# Side-chain replacements in a minibinder against a FrmR-family regulator

An arginine stands out on the target's helical binding site, a positive charge set between two methionines beside a largely nonpolar surface. The target is a FrmR-family DNA-binding transcriptional regulator from Hyphomicrobiales, possibly a single domain of it. All structures and binding outcomes described here were computed, and none was measured experimentally.

Target sequence: MADSELKDGRIYLRRTDEERKPILQRLNRIEGQVRGLRAMIEEDRYCQDEVQQINAVTAALREVALIIISQHVSEGIELASQGADNSEAIHDVMSVLRSAMRFKE

Starting minibinder sequence: SEEEEEEEEEEVFDRFEKLLKKIVSKIKEYKKAKEEDKKKIIEELIELLKDMLKLIFEAVPGPSEQGPKFKEILLNVVITIYRSLKKILQ

Folding the sequences together gives this model.
Amino acid sequence: MADSELKDGRIYLRRTDEERKPILQRLNRIEGQVRGLRAMIEEDRYCQDEVQQINAVTAALREVALIIISQHVSEGIELASQGADNSEAIHDVMSVLRSAMRFKE
Amino acid sequence: SEEEEEEEEEEVFDRFEKLLKKIVSKIKEYKKAKEEDKKKIIEELIELLKDMLKLIFEAVPGPSEQGPKFKEILLNVVITIYRSLKKILQ
């Protein structure tokens, strides 16, 4: 991360273009996958094929979430180890992990 | 029950947080340590990572309908921590 900051107990990531690009490229692919699903619905494709496309989109979104979480954890450890308010950085990392594990809550 | 499952998940997160705090503390020790002591500190960091992996396999229920997905998330977090340590301790 280029220059992330801990503000009010939260880590705000400052991604470089190289760090941002893999996320945006995956999101561009997901947009195409959603358009493909829309076309399947318009064509009244077999239900199992439509649901499989939904499952593919869901899996792709989960990969994006994992990248985002990994970047947050990496930056949180770096900030905490540099002598910044390390209890706040660790707490924010754990808050993000709890949220990620409880998506349906 | 959802309440019992929720309490078990909070216990896992509390243990994860304790391990993470120990890792950060060991990183700070590493930065101040004499060169001859650094290898021992790295070994202790590796043991903490092993403790995290053990926690994932022992405490996170594998049979729940969401278990495989959440176990995957935690495993990726441990891998991320390992990679972060390699960068910091270079």

The 90-residue binder met the target with its first and third helices. From helix 1, Glu10, Asp14 and Glu17 formed salt bridges with the arginine, target Arg98, while Phe13, Phe16 and Leu20 covered nearby nonpolar side chains. Helix 3 lay across target residues including Val73, Ser74 and Met101. Each trial modified the best design so far, called the working design.

## 1. I73L

I73L, in helix 3, was predicted to be binding-neutral. Isoleucine rested on target Met101, and leucine kept that contact while also reaching target Ile69. Binder Leu74 lost its own contact with the methionine, so the changes may have offset each other. The replacement was not kept.

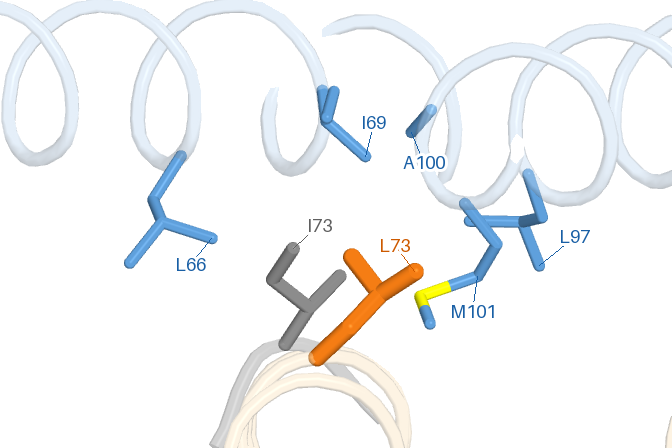
I73L, with the old side chain in gray, the new one in orange, and target residues including Ile69 and Met101 in blue. Dashes in these pictures mark polar contacts in a single prediction; a bond that most other predictions lack is treated as absent in the text.

## 2. V77L

Compared with the working design, the binder carrying V77L showed a loss of predicted affinity. Both side chains lay against target Val73 and Leu97 from helix 3, so the contacts alone did not explain the loss. The longer leucine may have fitted poorly in a space that valine already filled. Valine stayed.

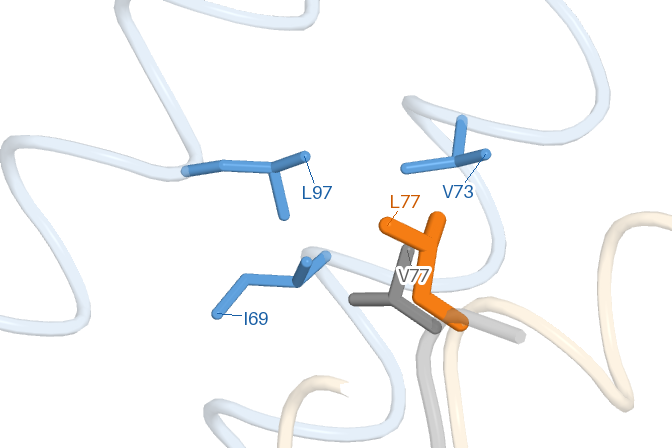
V77L beside target Ile69, Val73 and Leu97.

## 3. E9D

With E9D, the binder was modelled to grip the target about as well as before. Neither acid made a lasting target contact from this helix 1 position, and shortening the side chain preserved its charge. The working design was unchanged.

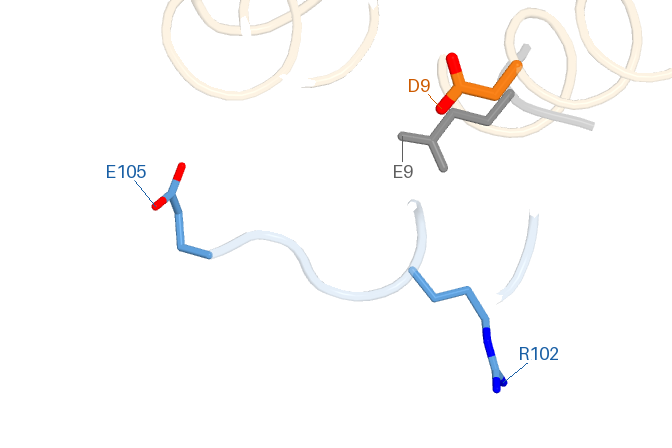
E9D with target Arg102 and Glu105.

## 4. L20I

Given L20I, the binder was expected to bind the target worse. Leucine in helix 1 spanned target Ile77 and Ile90, whereas isoleucine touched only the latter. The two isomers are similarly hydrophobic, which suggests that moving the branch toward the backbone spoiled the fit. Leucine was retained.

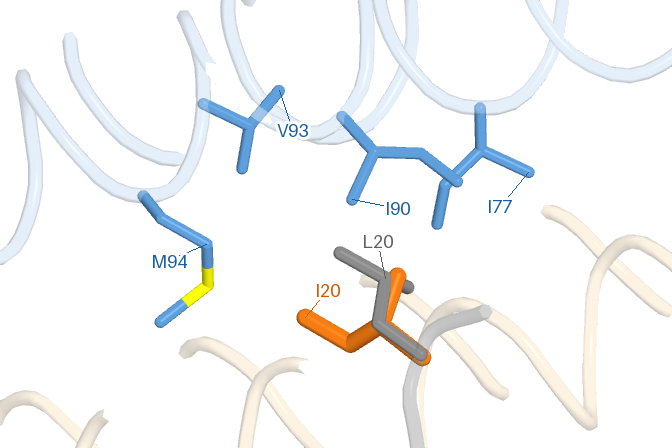
L20I among target Ile77, Ile90, Val93 and Met94.

## 5. L74A

L74A was neutral for computed binding. Trimming this helix 3 side chain nearly removed its contact with target Met101. Meanwhile, binder Glu9 gained a hydrogen bond to the backbone of target Phe103, and binder Ile73 reached target Ala100. The lost packing was apparently minor or compensated, and alanine was not adopted.

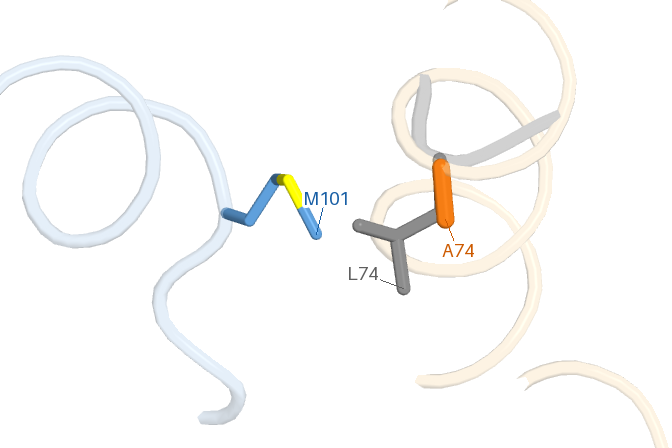
L74A with target Met101.

## 6. E6K and F16A

Relative to the working design, the binder carrying E6K and F16A showed a large loss of predicted affinity. In helix 1, Glu6 had only grazed target Glu105, while Phe16 had covered target Met94. The variant could not be placed reliably on the target and was discarded. Losing the aromatic ring is a plausible cause, but its effect was not separated from the charge reversal.

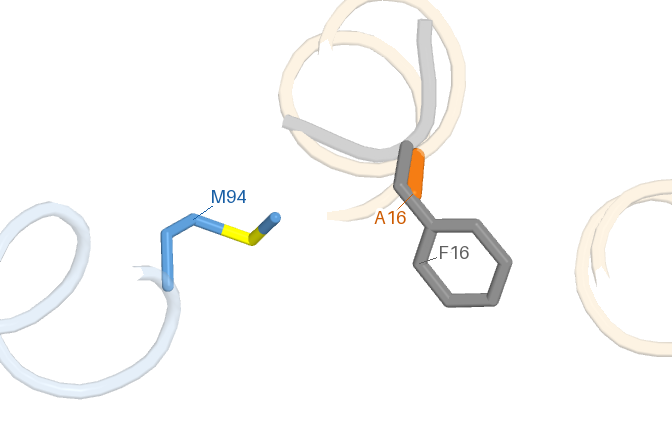
F16A with target Met94.

## 7. E10D

With E10D, the binder's predicted grip was about the same. Aspartate preserved the salt bridge to target Arg98 and added one to target Arg102, while binder Glu17 lost its bridge. Either acid appeared to suit this basic patch, and glutamate remained.

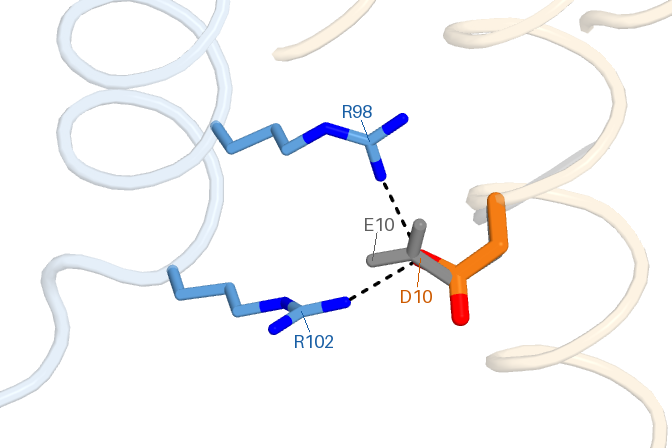
E10D beside target Arg98 and Arg102.

## 8. P61T and Q66R

Given P61T and Q66R, the binder was expected to bind better. Loop position 61 made no persistent target contact with either residue. In helix 3, Gln66 had leaned on target Lys104, whereas arginine lay against target Met101 and hydrogen-bonded to its backbone. Binder Lys69 also gained contact with that methionine and a hydrogen bond to the backbone of target Ala100. Binder Ile73 reached the same alanine, while Leu74 left the methionine.

Long basic side chains can cover nonpolar surface while donating hydrogen bonds to carbonyls, which may explain the gain, although the loop change could have contributed. Both replacements were carried forward.

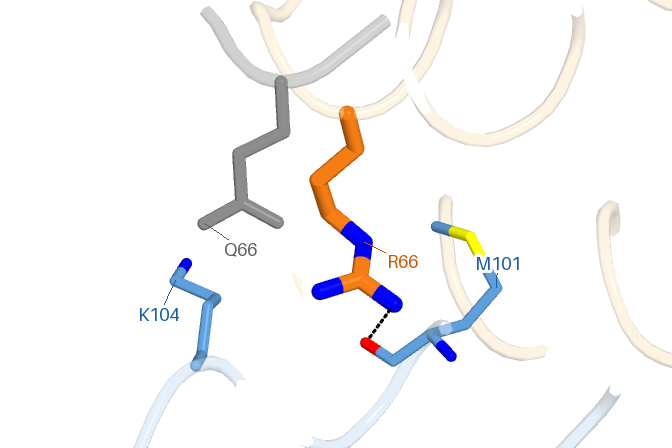
Q66R with target Met101 and Lys104.

## 9. S84T

S84T was a predicted gain for binding. Threonine kept the hydrogen bond from helix 3 to target Ser74 and added packing against target Ile77, while binder Ile88 came to rest on target Glu78. A hydroxyl paired with a methyl group probably suited this boundary between polar and nonpolar surface. The replacement joined the working design.

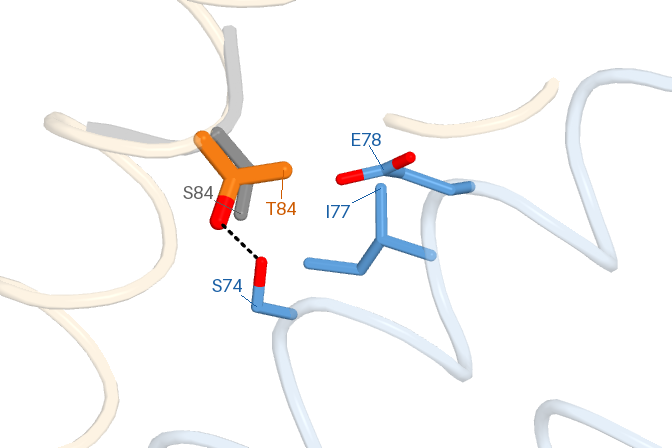
S84T beside target Ser74, Ile77 and Glu78.

## 10. E10D and L20N

Against the working design, the binder carrying E10D and L20N showed a large drop in computed affinity. Glu10 had paired with target Arg98, and Leu20 had bridged target Ile77 and Ile90, but the variant had no dependable modelled position. Since E10D alone had been neutral in an earlier design, the likelier cause was a polar amide facing two isoleucines. Neither replacement was kept.

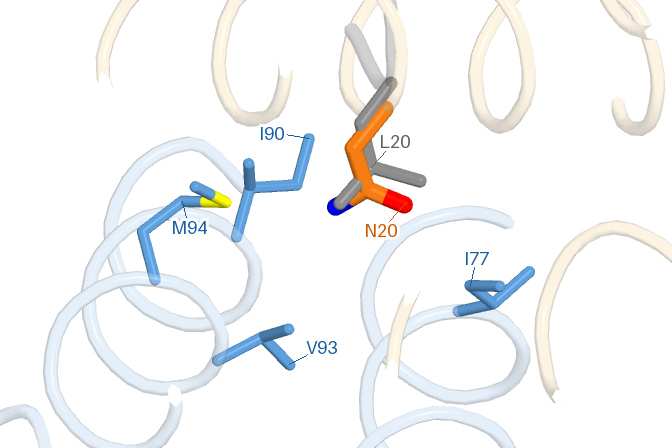
L20N, superimposed on the earlier design's pose, with target Ile77, Ile90, Val93 and Met94.

## 11. K22Q

With K22Q, the binder was predicted to hold the target much as before. Neither residue engaged the target steadily from this helix 1 position. Binder Ile73 lost contact with target Ala100 at no evident cost, and lysine stayed.

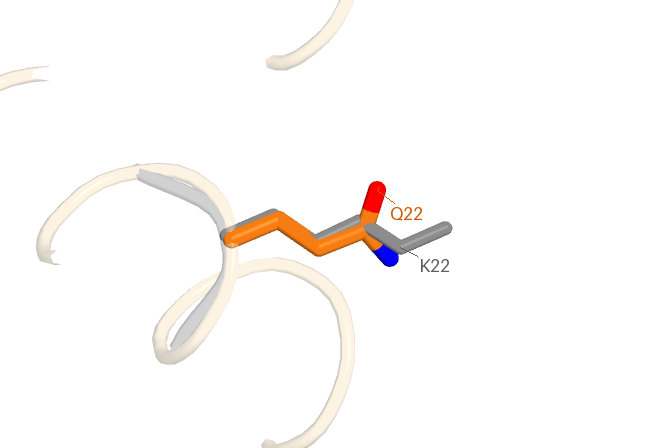
K22Q, with no target residue near enough to be drawn.

## 12. N76W and V77Y

Given N76W and V77Y, the binder was expected to bind far worse. Asn76 had hydrogen-bonded to target Ser70 and the backbone of target Leu66, residues that tryptophan merely brushed. Tyrosine kept contact with target Leu97 but exchanged target Val73 for Ile69. Binder Arg66 and Lys69 also lost their hydrogen bonds to the target backbone, suggesting that the added bulk unseated helix 3. The pair was rejected.

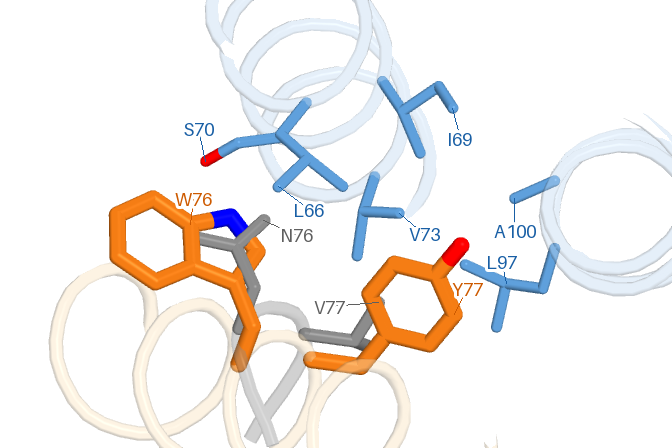
N76W and V77Y among target Leu66, Ile69, Ser70, Val73 and Leu97.

## 13. E10Q and F13Q

Together, E10Q and F13Q were a large loss for predicted binding. Neutral Gln10 formed no salt bridge with target Arg98. Phe13 had touched target Met94, Leu97, Arg98 and Met101, and glutamine gave up the first two despite hydrogen-bonding to the arginine. Binder Arg66 and Lys69 again lost their hydrogen bonds. Both charge and nonpolar coverage may have mattered, and neither replacement was retained.

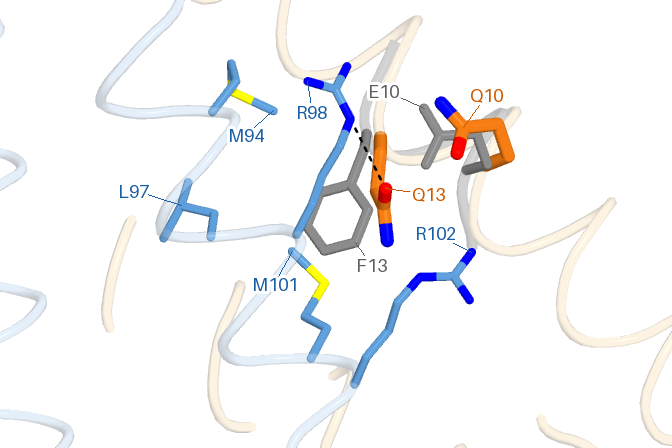
E10Q and F13Q with target Met94, Leu97, Arg98, Met101 and Arg102.

## 14. E17K and I27T

With E17K and I27T, the binder's modelled grip was far weaker. Lysine still lay on target Met94 but replaced a salt bridge to target Arg98 with a potentially repulsive charge. Farther along helix 1, threonine scarcely reached target Ser81, where isoleucine had packed. Binder Arg66 also let go of target Met101. The charge reversal is a plausible cause but was not isolated, and the pair was dropped.

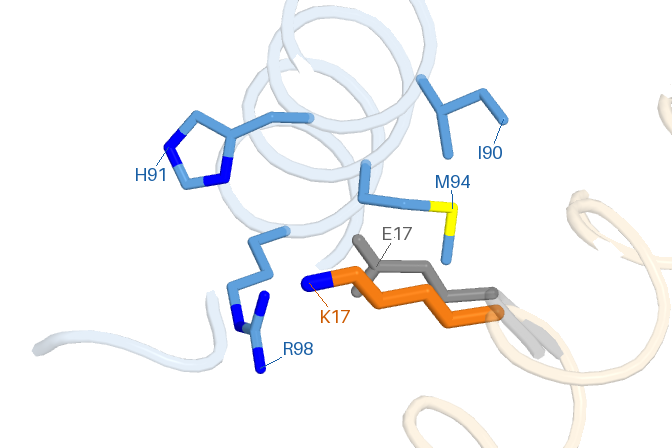
E17K with target Ile90, His91, Met94 and Arg98.

## 15. E10S

Given E10S, the binder was expected to bind less well. The short, neutral serine hardly reached target Arg98 and could not replace the salt bridge, and several helix 3 packing contacts also disappeared. Alongside the earlier tolerance of aspartate, this suggested that charge mattered more here than exact length. Glutamate was kept.

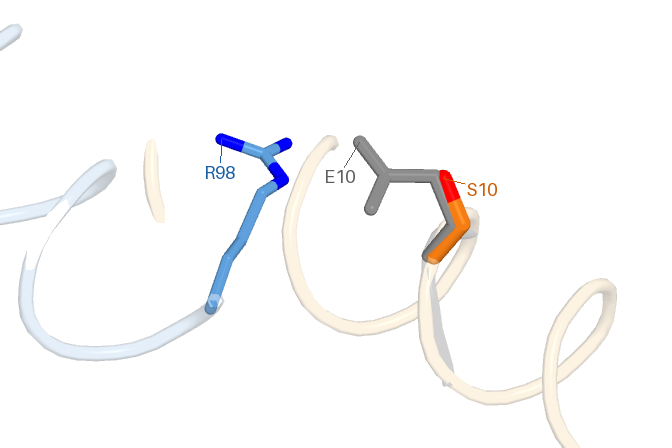
E10S with target Arg98.

## 16. T84V

T84V was computed to be binding-neutral. Valine, similar to threonine in shape, touched target Ser74 and Ile77 without forming a hydrogen bond. Binder Asn76 lost its bond to target Ser70, and binder Ile88 its contact with target Glu78. Threonine's advantage over serine therefore probably came from its branched shape, with the hydroxyl dispensable. Threonine remained.

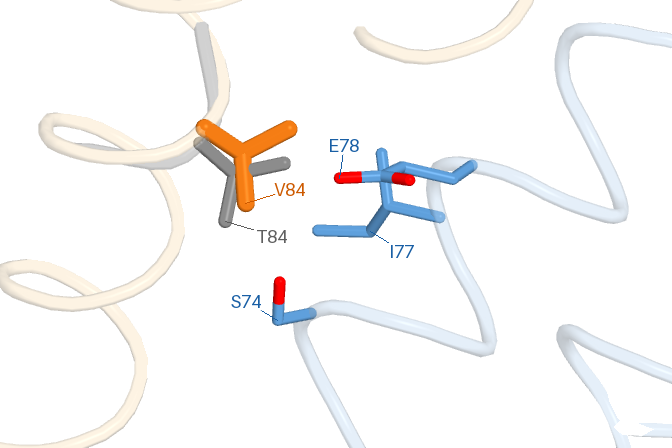
T84V beside target Ser74, Ile77 and Glu78.

## 17. I81T and K87R

Compared with the working design, the binder carrying I81T and K87R showed essentially no change in predicted affinity. In helix 3, threonine still met target Ile77, and arginine preserved a salt bridge to target Glu78 while adding a hydrogen bond to target Ser74. Binder Glu17 lost its salt bridge, and binder Leu20 its contact with target Ile77. Gains and losses may have balanced, and the pair was not adopted.

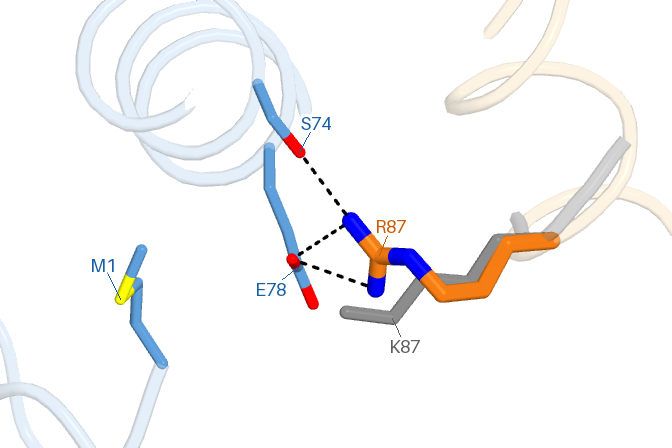
K87R with target Met1, Ser74 and Glu78.

## 18. I73K

With I73K, the binder was predicted to grip the target far worse. Isoleucine had rested on target Ala100, whereas lysine lay against target Met101, and binder Arg66 and Lys69 lost their hydrogen bonds to the target backbone. A charge was probably costly on this nonpolar surface and may have disturbed those basic neighbours. The replacement was rejected.

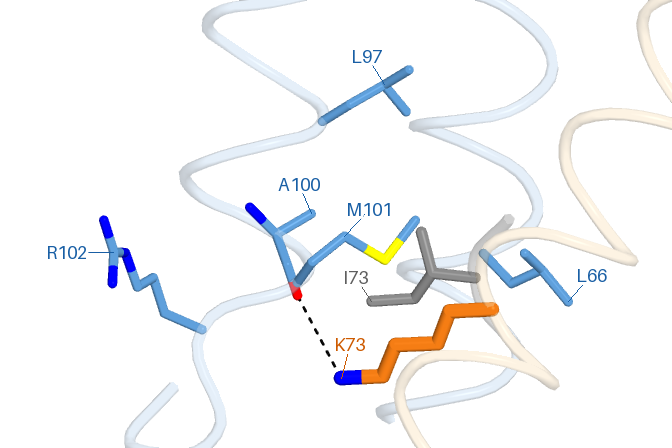
I73K among target Leu66, Leu97, Ala100, Met101 and Arg102.

## 19. I73L

Given I73L, the binder was expected to bind better. Where isoleucine touched only target Ala100, leucine also reached target Ile69, Leu97 and Met101. Binder Lys69 shifted from target Ala100 and Met101 to target Arg62, making a backbone hydrogen bond. The broader nonpolar packing probably supplied the gain. Because the same replacement had been neutral in trial 1, its value appeared to depend on the changes adopted since. It was kept.

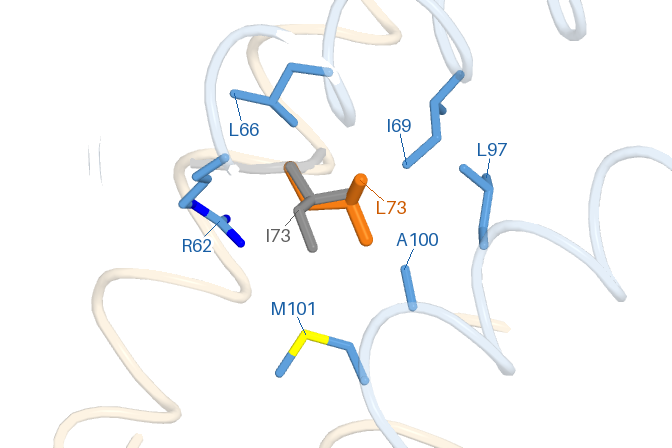
I73L among target Arg62, Ile69, Leu97, Ala100 and Met101.

## The final design and the target's preferences

The best design combined P61T, Q66R, I73L and S84T. Its interface was modelled with confidence, and its predicted binding was far better than that of the starting design.

Final sequence: SEEEEEEEEEEVFDRFEKLLKKIVSKIKEYKKAKEEDKKKIIEELIELLKDMLKLIFEAVTGPSERGPKFKELLLNVVITIYRTLKKILQ

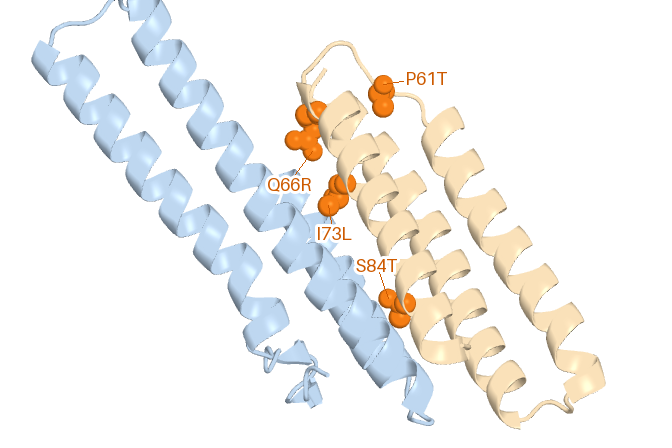
The final complex, with the target in pale blue, the binder in pale orange and the replaced side chains as orange spheres.

On binder helix 1, the predictions favored acids facing target Arg98, supplied by positions 10, 14 and 17, with the clearest evidence at 10. Beside them, they favored leucine at 20, spanning target Ile77 and Ile90. Phenylalanines at 13 and 16 also appeared worth keeping over target Met94, although each was replaced only as part of a pair.

On binder helix 3, they favored leucine at 73 in the improved design, compact valine at 77, and a small branched residue, threonine or valine, at 84. Arginine at 66, reaching the backbone of target Met101, was favored together with threonine at 61.

The predictions disfavored removing the acid at binder position 10, changing leucine's branching at 20, placing lysine at 73 and enlarging position 77. Paired replacements further cautioned against small or polar residues at 13, 16 and 20, a bulky ring at 76, and a positive charge facing target Arg98.